The target is small ubiquitin-related modifier 2.

Target sequence: MADEKPKEGVKTENNDHINLKVAGQDGSVVQFKIKRHTPLSKLMKAYCERQGLTMRQIRFRFDGQPINETDTPAQLEMEDEDTIDVFQQQTGGHRI

Starting minibinder: MSEAEMRAEVKQYVRVFKEIVREMREKGGLDGLTWMIINILLMFSDMSPEMQVMFFEELKRQQ

Here is the predicted structure of the unmutated complex.
């Protein structure tokens, strides 16, 4: 808020891209580089493709809050090297 | 989007691409290569076909 006032006069102009870490419950970490205004749905889809999961089977959270498909890093005020947490959702698909 | 805005974004993508390559070298091995491929594909998904052409032209120009 008011206590983070940079002296450059124009802030965030060097924040067009950031590194984000996605941490799974199994201890895995996958890093992504995305622009601050890119919808996080692209990151979430890339994660699912890498892990062999579907979007309906997992939830993504940042700072304890769920991430919506239209959210961007800028909207959630993410900074470089921030971590997104992934939780697998237990659905009714537990049959064999 | 104006042509000037598009060229500015393309230069940002070229910079990000170079960072990905540098970090792949630091990671090494299959981890580095896999990380590089995933992030390059993600980056390209943000670009229109016109921007992708401009990206490769700019990358070659900087060589």
């Amino acid at each position: 808020m008011a206590d983070e006032k940079p002296k450059e006069g124009v802030k965030t102009e060097n924040n067009d891209h950031i590194n984000l870490k996605v941490a799974g419950q199994d201890g895995s970490v996958v890093q992504f580089k995305i622009k601050r205004h890119t919808p996080l749905s692209k990151l979430m889809k890339a994660y699912c493709e890498r892990q062999g999961l579907t979007m309906r089977q997992i939830r993504f959270r940042f700072d304890g809050q769920p991430i919506n498909e239209t959210d961007t890093p800028a909207q959630l005020e993410m900074e470089d090297e921030d971590t997104i947490d992934v939780f697998q959702q237990q659905t009714g698909g537990h049959r064999i | 989007m104006s042509e000037a805005e598009m060229r500015a974004e393309v230069k940002q993508y070229v910079r990000v691409f170079k960072e990905i390559v540098r970090e792949m070298r630091e990671k090494g091995g299959l981890d580095g290569l896999t990380w590089m491929i995933i992030n390059i594909l993600l980056m390209f998904s943000d670009m229109s076909p016109e921007m992708q052409v401009m990206f490769f032209e700019e990358l070659k120009r900087q060589q």

All structures and binding outcomes here are computed predictions, not measurements.

Step 1 evaluates p.Arg15Ile. This binder is predicted to bind about as strongly as the starting design. Position 15, on binder helix 1, makes no lasting contact with the target as either arginine or isoleucine, which probably explains the tolerance. Nearby, binder Tyr13 gains a hydrogen bond to target Lys35, while binder Val16 loses its packing against target Lys33. The starting design remains the template, the best design so far, on which each step builds.

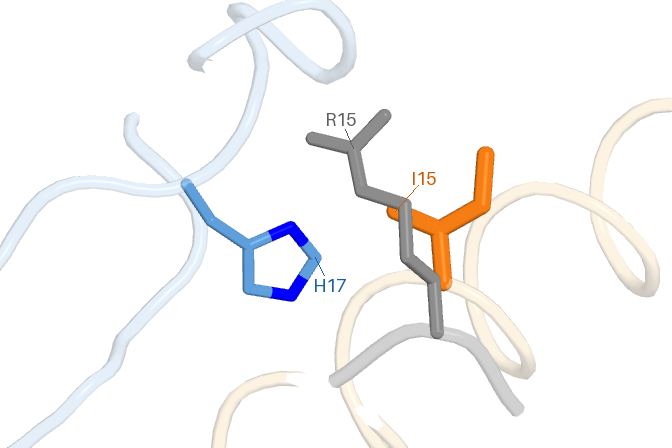
Close-up of p.Arg15Ile with target His17, showing the old side chain in gray, the new one in orange and the target residue in blue. The close-ups each come from a single predicted structure, whose polar contacts are dashed; the description keeps to bonds found in a majority of the models.

Step 2 makes p.Asp46Pro, and the predicted consequence for complex formation is a loss. Asp46, on binder helix 2, packs against and hydrogen-bonds to target Thr38 and forms a salt bridge with target Lys42. The variant has no reliably modelled binding position. Proline cannot supply those polar interactions and may also distort the helix. Asp46 stays.

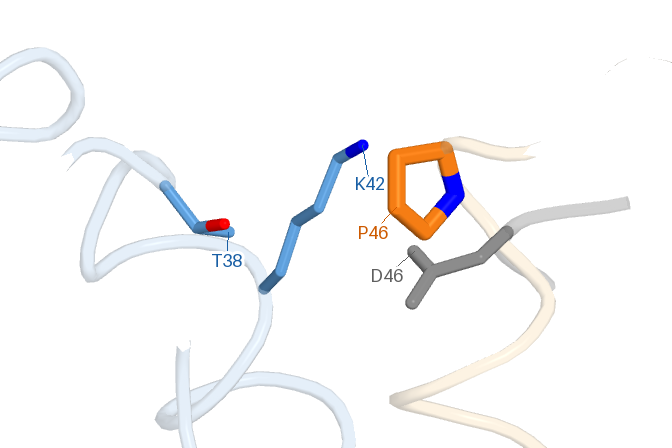
The p.Asp46Pro site with target Thr38 and Lys42.

In step 3, p.Glu19Asp + p.Asn39Thr + p.Leu42Gln + p.Asp46Leu is predicted to strongly disfavor complex formation relative to the template. In the template, Glu19 pairs with target Lys33, and Asn39 hydrogen-bonds to the backbone of target Gln31 and Lys33. Binder Leu42 lies against target Phe32, Ile34 and Lys42, while binder Asp46 holds target Thr38 and Lys42. The variant cannot be placed with confidence. A polar group on a hydrophobic patch and the removal of a salt bridge are plausible costs, but no single mutation can be blamed. None is kept.

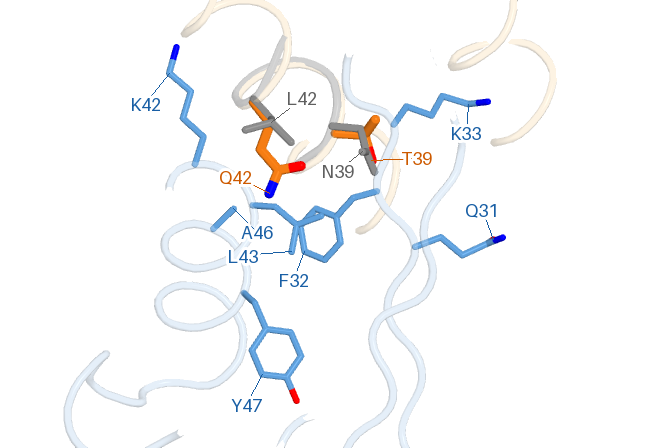
The p.Leu42Gln and p.Asn39Thr sites, laid onto the template's pose, with target Gln31, Phe32, Lys33, Lys42 and Leu43.

Step 4 evaluates p.Thr34Met. This binder is predicted to bind much more strongly than the template. On binder helix 2, both threonine and methionine only graze target Arg50, so the contacts do not explain the gain. Methionine suits a helix better than β-branched threonine does, and may steady this part of the binder. Met34 enters the template.

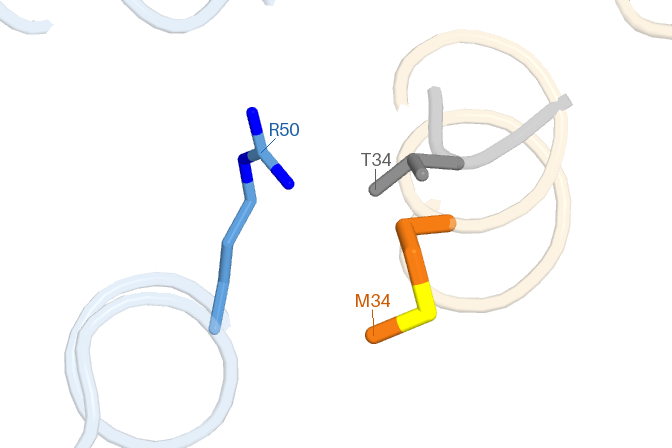
The p.Thr34Met site with target Arg50.

Step 5 makes p.Gln12Met + p.Tyr13Gln + p.Ile20Tyr + p.Ser45Tyr, and the computed result is a large loss in binding. On the template's helix 1, Gln12 hydrogen-bonds to the backbone of target Asn15, Tyr13 rests on target His17 and Lys35 and hydrogen-bonds to the latter, and Ile20 leans on target Lys33. On helix 2, Ser45 touches target Lys42 and bonds to it through the binder backbone. No dependable complex emerges for the variant. Lost aromatic packing or crowding by the new tyrosines could contribute. The set is dropped.

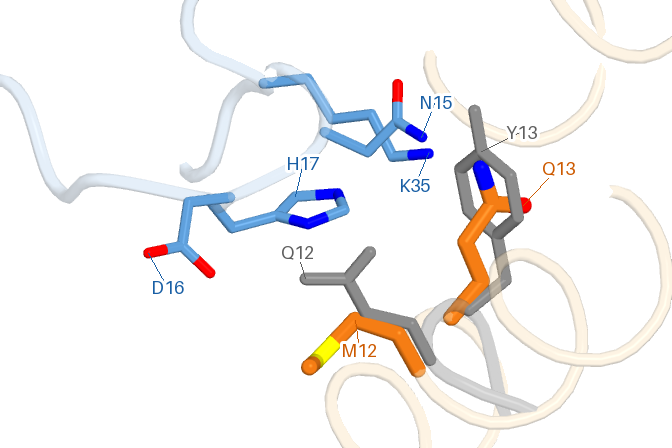
The p.Gln12Met and p.Tyr13Gln sites, laid onto the template's pose, with target Asn15, Asp16, His17 and Lys35.

In step 6, p.Asn39Met is expected to disfavor complex formation sharply relative to the template. Asn39, on binder helix 2, hydrogen-bonds to the backbone of a target strand at Gln31 and Lys33. Methionine packs along target Gln31, Phe32 and Lys33 without those bonds. Binder Ile38 also loses contact with target Ala46, and binder Leu42 with target Leu43. The strand backbone seems to need a polar partner, and the asparagine amide can both donate and accept hydrogen bonds. Asn39 stays.

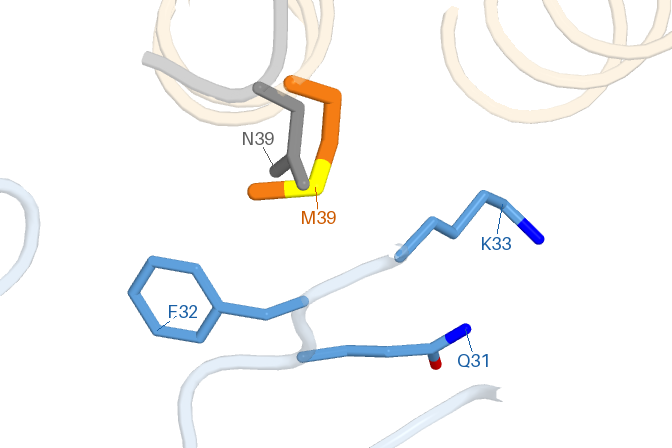
The p.Asn39Met site with target Gln31, Phe32 and Lys33.

Step 7 evaluates p.Asn39Trp. This binder is predicted to bind far more weakly than the template, and its placement on the target is uncertain. Tryptophan can donate a hydrogen bond, but its bulky ring probably cannot meet the backbone of target Gln31 and Lys33 as the small amide does. The template is unchanged.

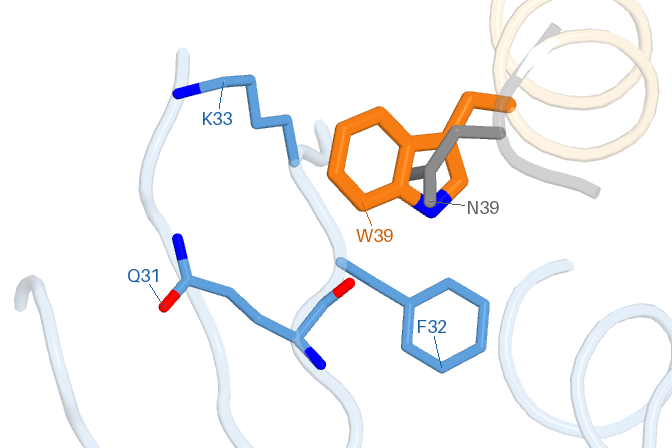
The p.Asn39Trp site with target Gln31, Phe32 and Lys33.

Step 8 makes p.Asn39Phe, and the predicted consequence for complex formation is a large loss. There is no trustworthy bound structure to inspect, but a phenyl ring cannot replace the hydrogen bonds to the target strand. Together with methionine and tryptophan, it suggests that binder position 39 depends on a compact polar fit for which hydrophobic surface is no substitute. Asn39 is retained.

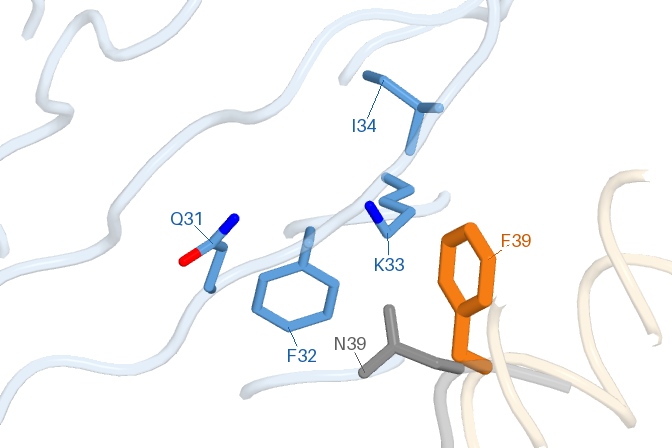
The p.Asn39Phe site with target Gln31, Phe32, Lys33 and Ile34.

In step 9, p.Ile38Val is predicted to disfavor complex formation relative to the template. Ile38, on binder helix 2, spans Phe32 on the target strand and Ala46 and Arg50 on the target helix. Valine, a carbon smaller, keeps Phe32 and Arg50 but no longer reaches Ala46. The salt bridge from binder Glu19 to target Lys33 also disappears. Leaving target Ala46 uncovered may account for part of the loss. The mutation is dropped.

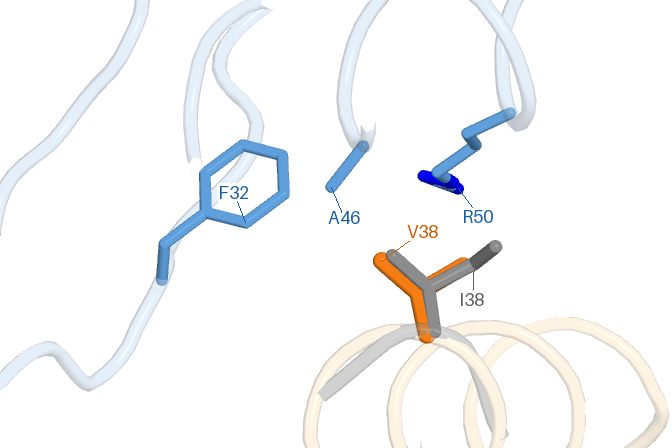
The p.Ile38Val site with target Phe32, Ala46 and Arg50.

Step 10 evaluates p.Ile20Arg. This binder's computed binding is far weaker than the template's. Ile20, on binder helix 1, packs against target Lys33, whose long hydrocarbon stem offers a nonpolar surface. The variant finds no convincing bound arrangement. Arginine would bring a positive charge next to the lysine, so repulsion and lost packing are likely causes. Ile20 stays.

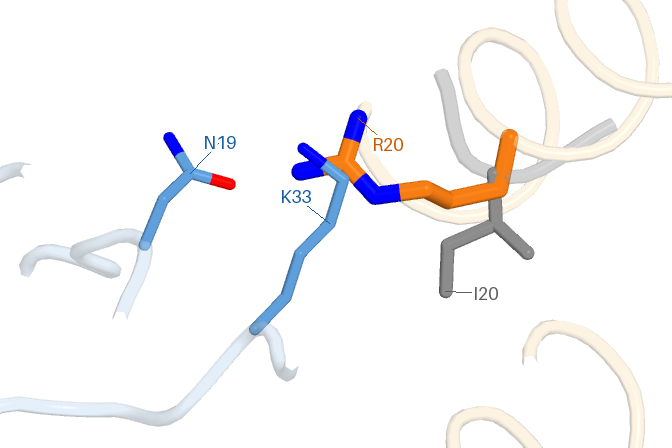
The p.Ile20Arg site, laid onto the template's pose, with target Asn19 and Lys33.

Step 11 makes p.Tyr13Lys + p.Ile20Gln + p.Ile38Glu + p.Ser45Gln, and the modelled result is a large loss in binding. Polar or charged side chains replace binder Tyr13 on target His17 and Lys35, binder Ile20 on target Lys33, and binder Ile38 on target Phe32, Ala46 and Arg50. Binder Ser45, beside target Lys42, gives way to a longer residue. The new contacts cannot be modelled reliably. Stripping nonpolar surface from both helices is a likely cause, though the individual effects are not separated. None is carried forward.

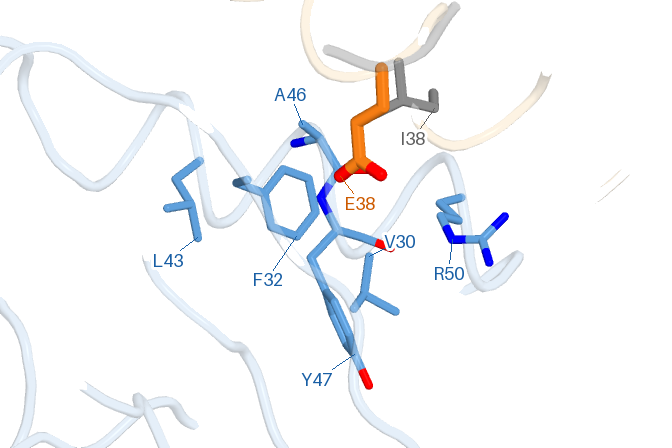
The p.Ile38Glu site, laid onto the template's pose, with target Val30, Phe32, Leu43, Ala46, Tyr47 and Arg50.

In step 12, p.Asp46Glu is predicted to strongly favor complex formation relative to the template. Binder Glu46 keeps the hydrogen bond and packing with target Thr38 but gives up the salt bridge to target Lys42. In exchange, it hydrogen-bonds to target His17 and to the backbone of target Lys35, and packs against that lysine. The extra methylene appears to carry the same charge to a better set of partners. Glu46 joins Met34 in the template.

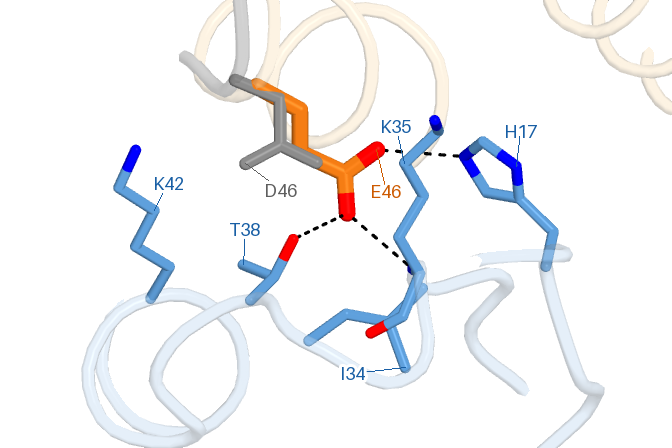
The p.Asp46Glu site with target His17, Ile34, Lys35, Thr38 and Lys42.

Step 13 evaluates p.Glu9Asp + p.Tyr13Leu + p.Val16Thr + p.Trp35Ala. This binder is predicted to bind much more weakly than the template. Binder Asp9 preserves the salt bridge to target Lys35. Binder Leu13 and Thr16 still touch target His17 but lose target Lys35 and Lys33, respectively. On binder helix 2, Trp35 hydrogen-bonds to the backbone of target Gln31 and rests on target Lys33, whereas Ala35 only brushes target Arg50. Binder Glu23 also loses its hydrogen bond to target Gln31. These losses may add up, but their shares are unknown. The template stands.

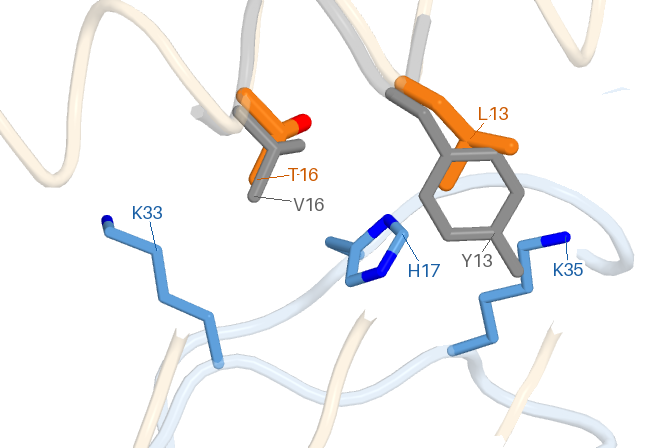
The p.Val16Thr and p.Tyr13Leu sites with target His17, Lys33 and Lys35.

Step 14 makes p.Glu46Gln, and the predicted consequence for complex formation is a loss. Binder Gln46 still hydrogen-bonds to target Thr38 and the Lys35 backbone, but the bond to target His17 and the packing against Lys35 are gone. Glutamine has about the reach of glutamate, so the carboxylate seems to matter alongside length in this basic region. Glu46 stays.

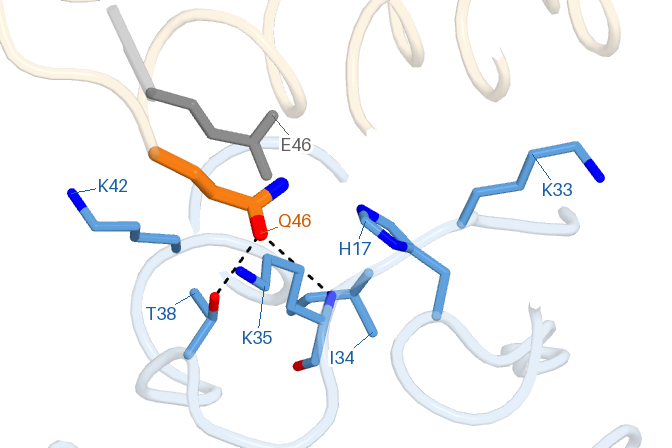
The p.Glu46Gln site with target His17, Lys35, Thr38 and neighboring residues.

In step 15, p.Trp35Asp is predicted to leave complex formation about the same as for the template. Binder position 35 gives up its hydrogen bond to the target Gln31 backbone and its packing against target Lys33, and forms a salt bridge with target Arg50 instead. The two ways of engaging the target appear roughly equivalent. The template keeps Trp35.

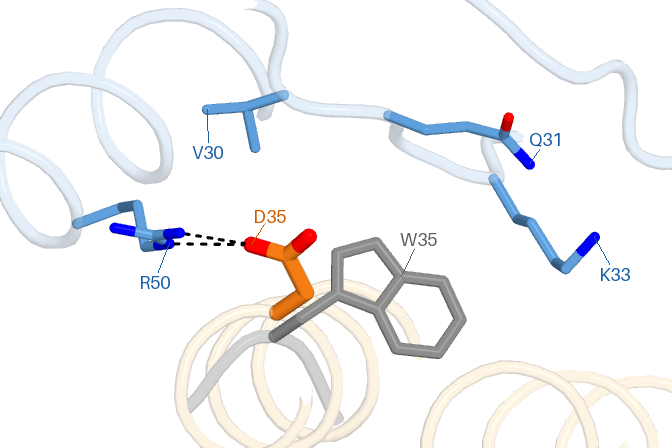
The p.Trp35Asp site with target Val30, Gln31, Lys33 and Arg50.

Step 16 evaluates p.Met24Ala + p.Trp35Asp + p.Ile38Ala + p.Leu41Tyr. This binder is predicted to bind more strongly than the template. Binder position 24 has no stable target contact before or after, and Asp35 again pairs with target Arg50. Binder Ala38 keeps target Phe32 and Arg50 but loses Ala46, which binder Tyr41 now covers, where Leu41 makes no lasting contact. Elsewhere, the backbone of binder Asp31 gains a hydrogen bond to target Arg50. Binder Lys27 bonds to the backbone of target Val29, though it also nears the like charge of Arg50.

Tyr41 may make up for the smaller residue at position 38, since Val38 alone loses target Ala46 and fares worse. However, only p.Trp35Asp has been tried separately, with little effect, so the gain belongs to the set. All four mutations enter the template.

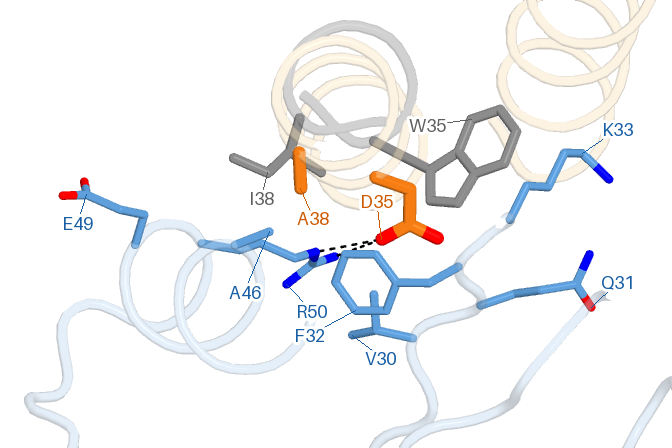
The p.Ile38Ala and p.Trp35Asp sites with target Gln31, Phe32, Lys33, Ala46 and Arg50.

The best design overall carries p.Met24Ala + p.Thr34Met + p.Trp35Asp + p.Ile38Ala + p.Leu41Tyr + p.Asp46Glu. It is predicted to bind far better than the start, with a confidently modelled interface.

Final sequence: MSEAEMRAEVKQYVRVFKEIVREAREKGGLDGLMDMIANIYLMFSEMSPEMQVMFFEELKRQQ

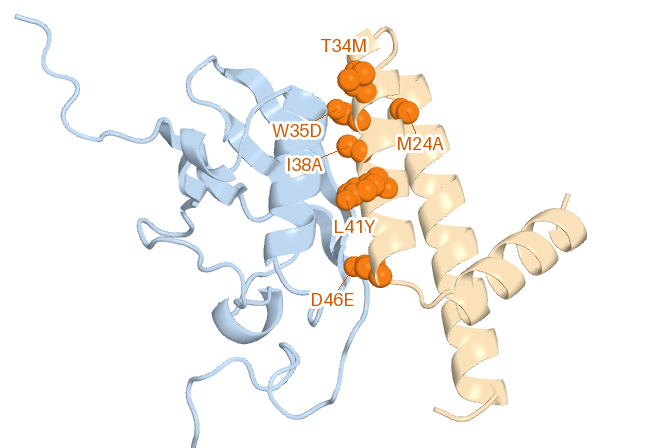
The whole final complex, with the target pale blue, the binder pale orange and the side chains that differ from the start as orange spheres.

The predictions favor a binder that combines well-placed polar groups with nonpolar packing between the target's strand and helix. On binder helix 2, they favor asparagine at 39 for the backbone of target Gln31 and Lys33, and glutamate at 46 for target His17, Lys35 and Thr38. Methionine is preferred to threonine at 34, and in the final model it rests on target Arg50. Position 35 accepts either tryptophan against the strand or aspartate against Arg50. Cover for target Phe32 and Ala46 appears useful, whether from binder Ile38 or from Ala38 with Tyr41. Binder Leu42 sits among target Phe32, Ile34, Lys42 and Leu43, though it is never varied alone.

On binder helix 1, the favored designs lay Tyr13, Val16 and Ile20 over target His17, Lys33 and Lys35, with acidic Glu9 and Glu23 pairing with those lysines. The predictions argue against large hydrophobic residues at binder position 39, arginine at 20, proline or a shorter or uncharged counterpart of glutamate at 46, and trimming position 38 without other cover for target Ala46.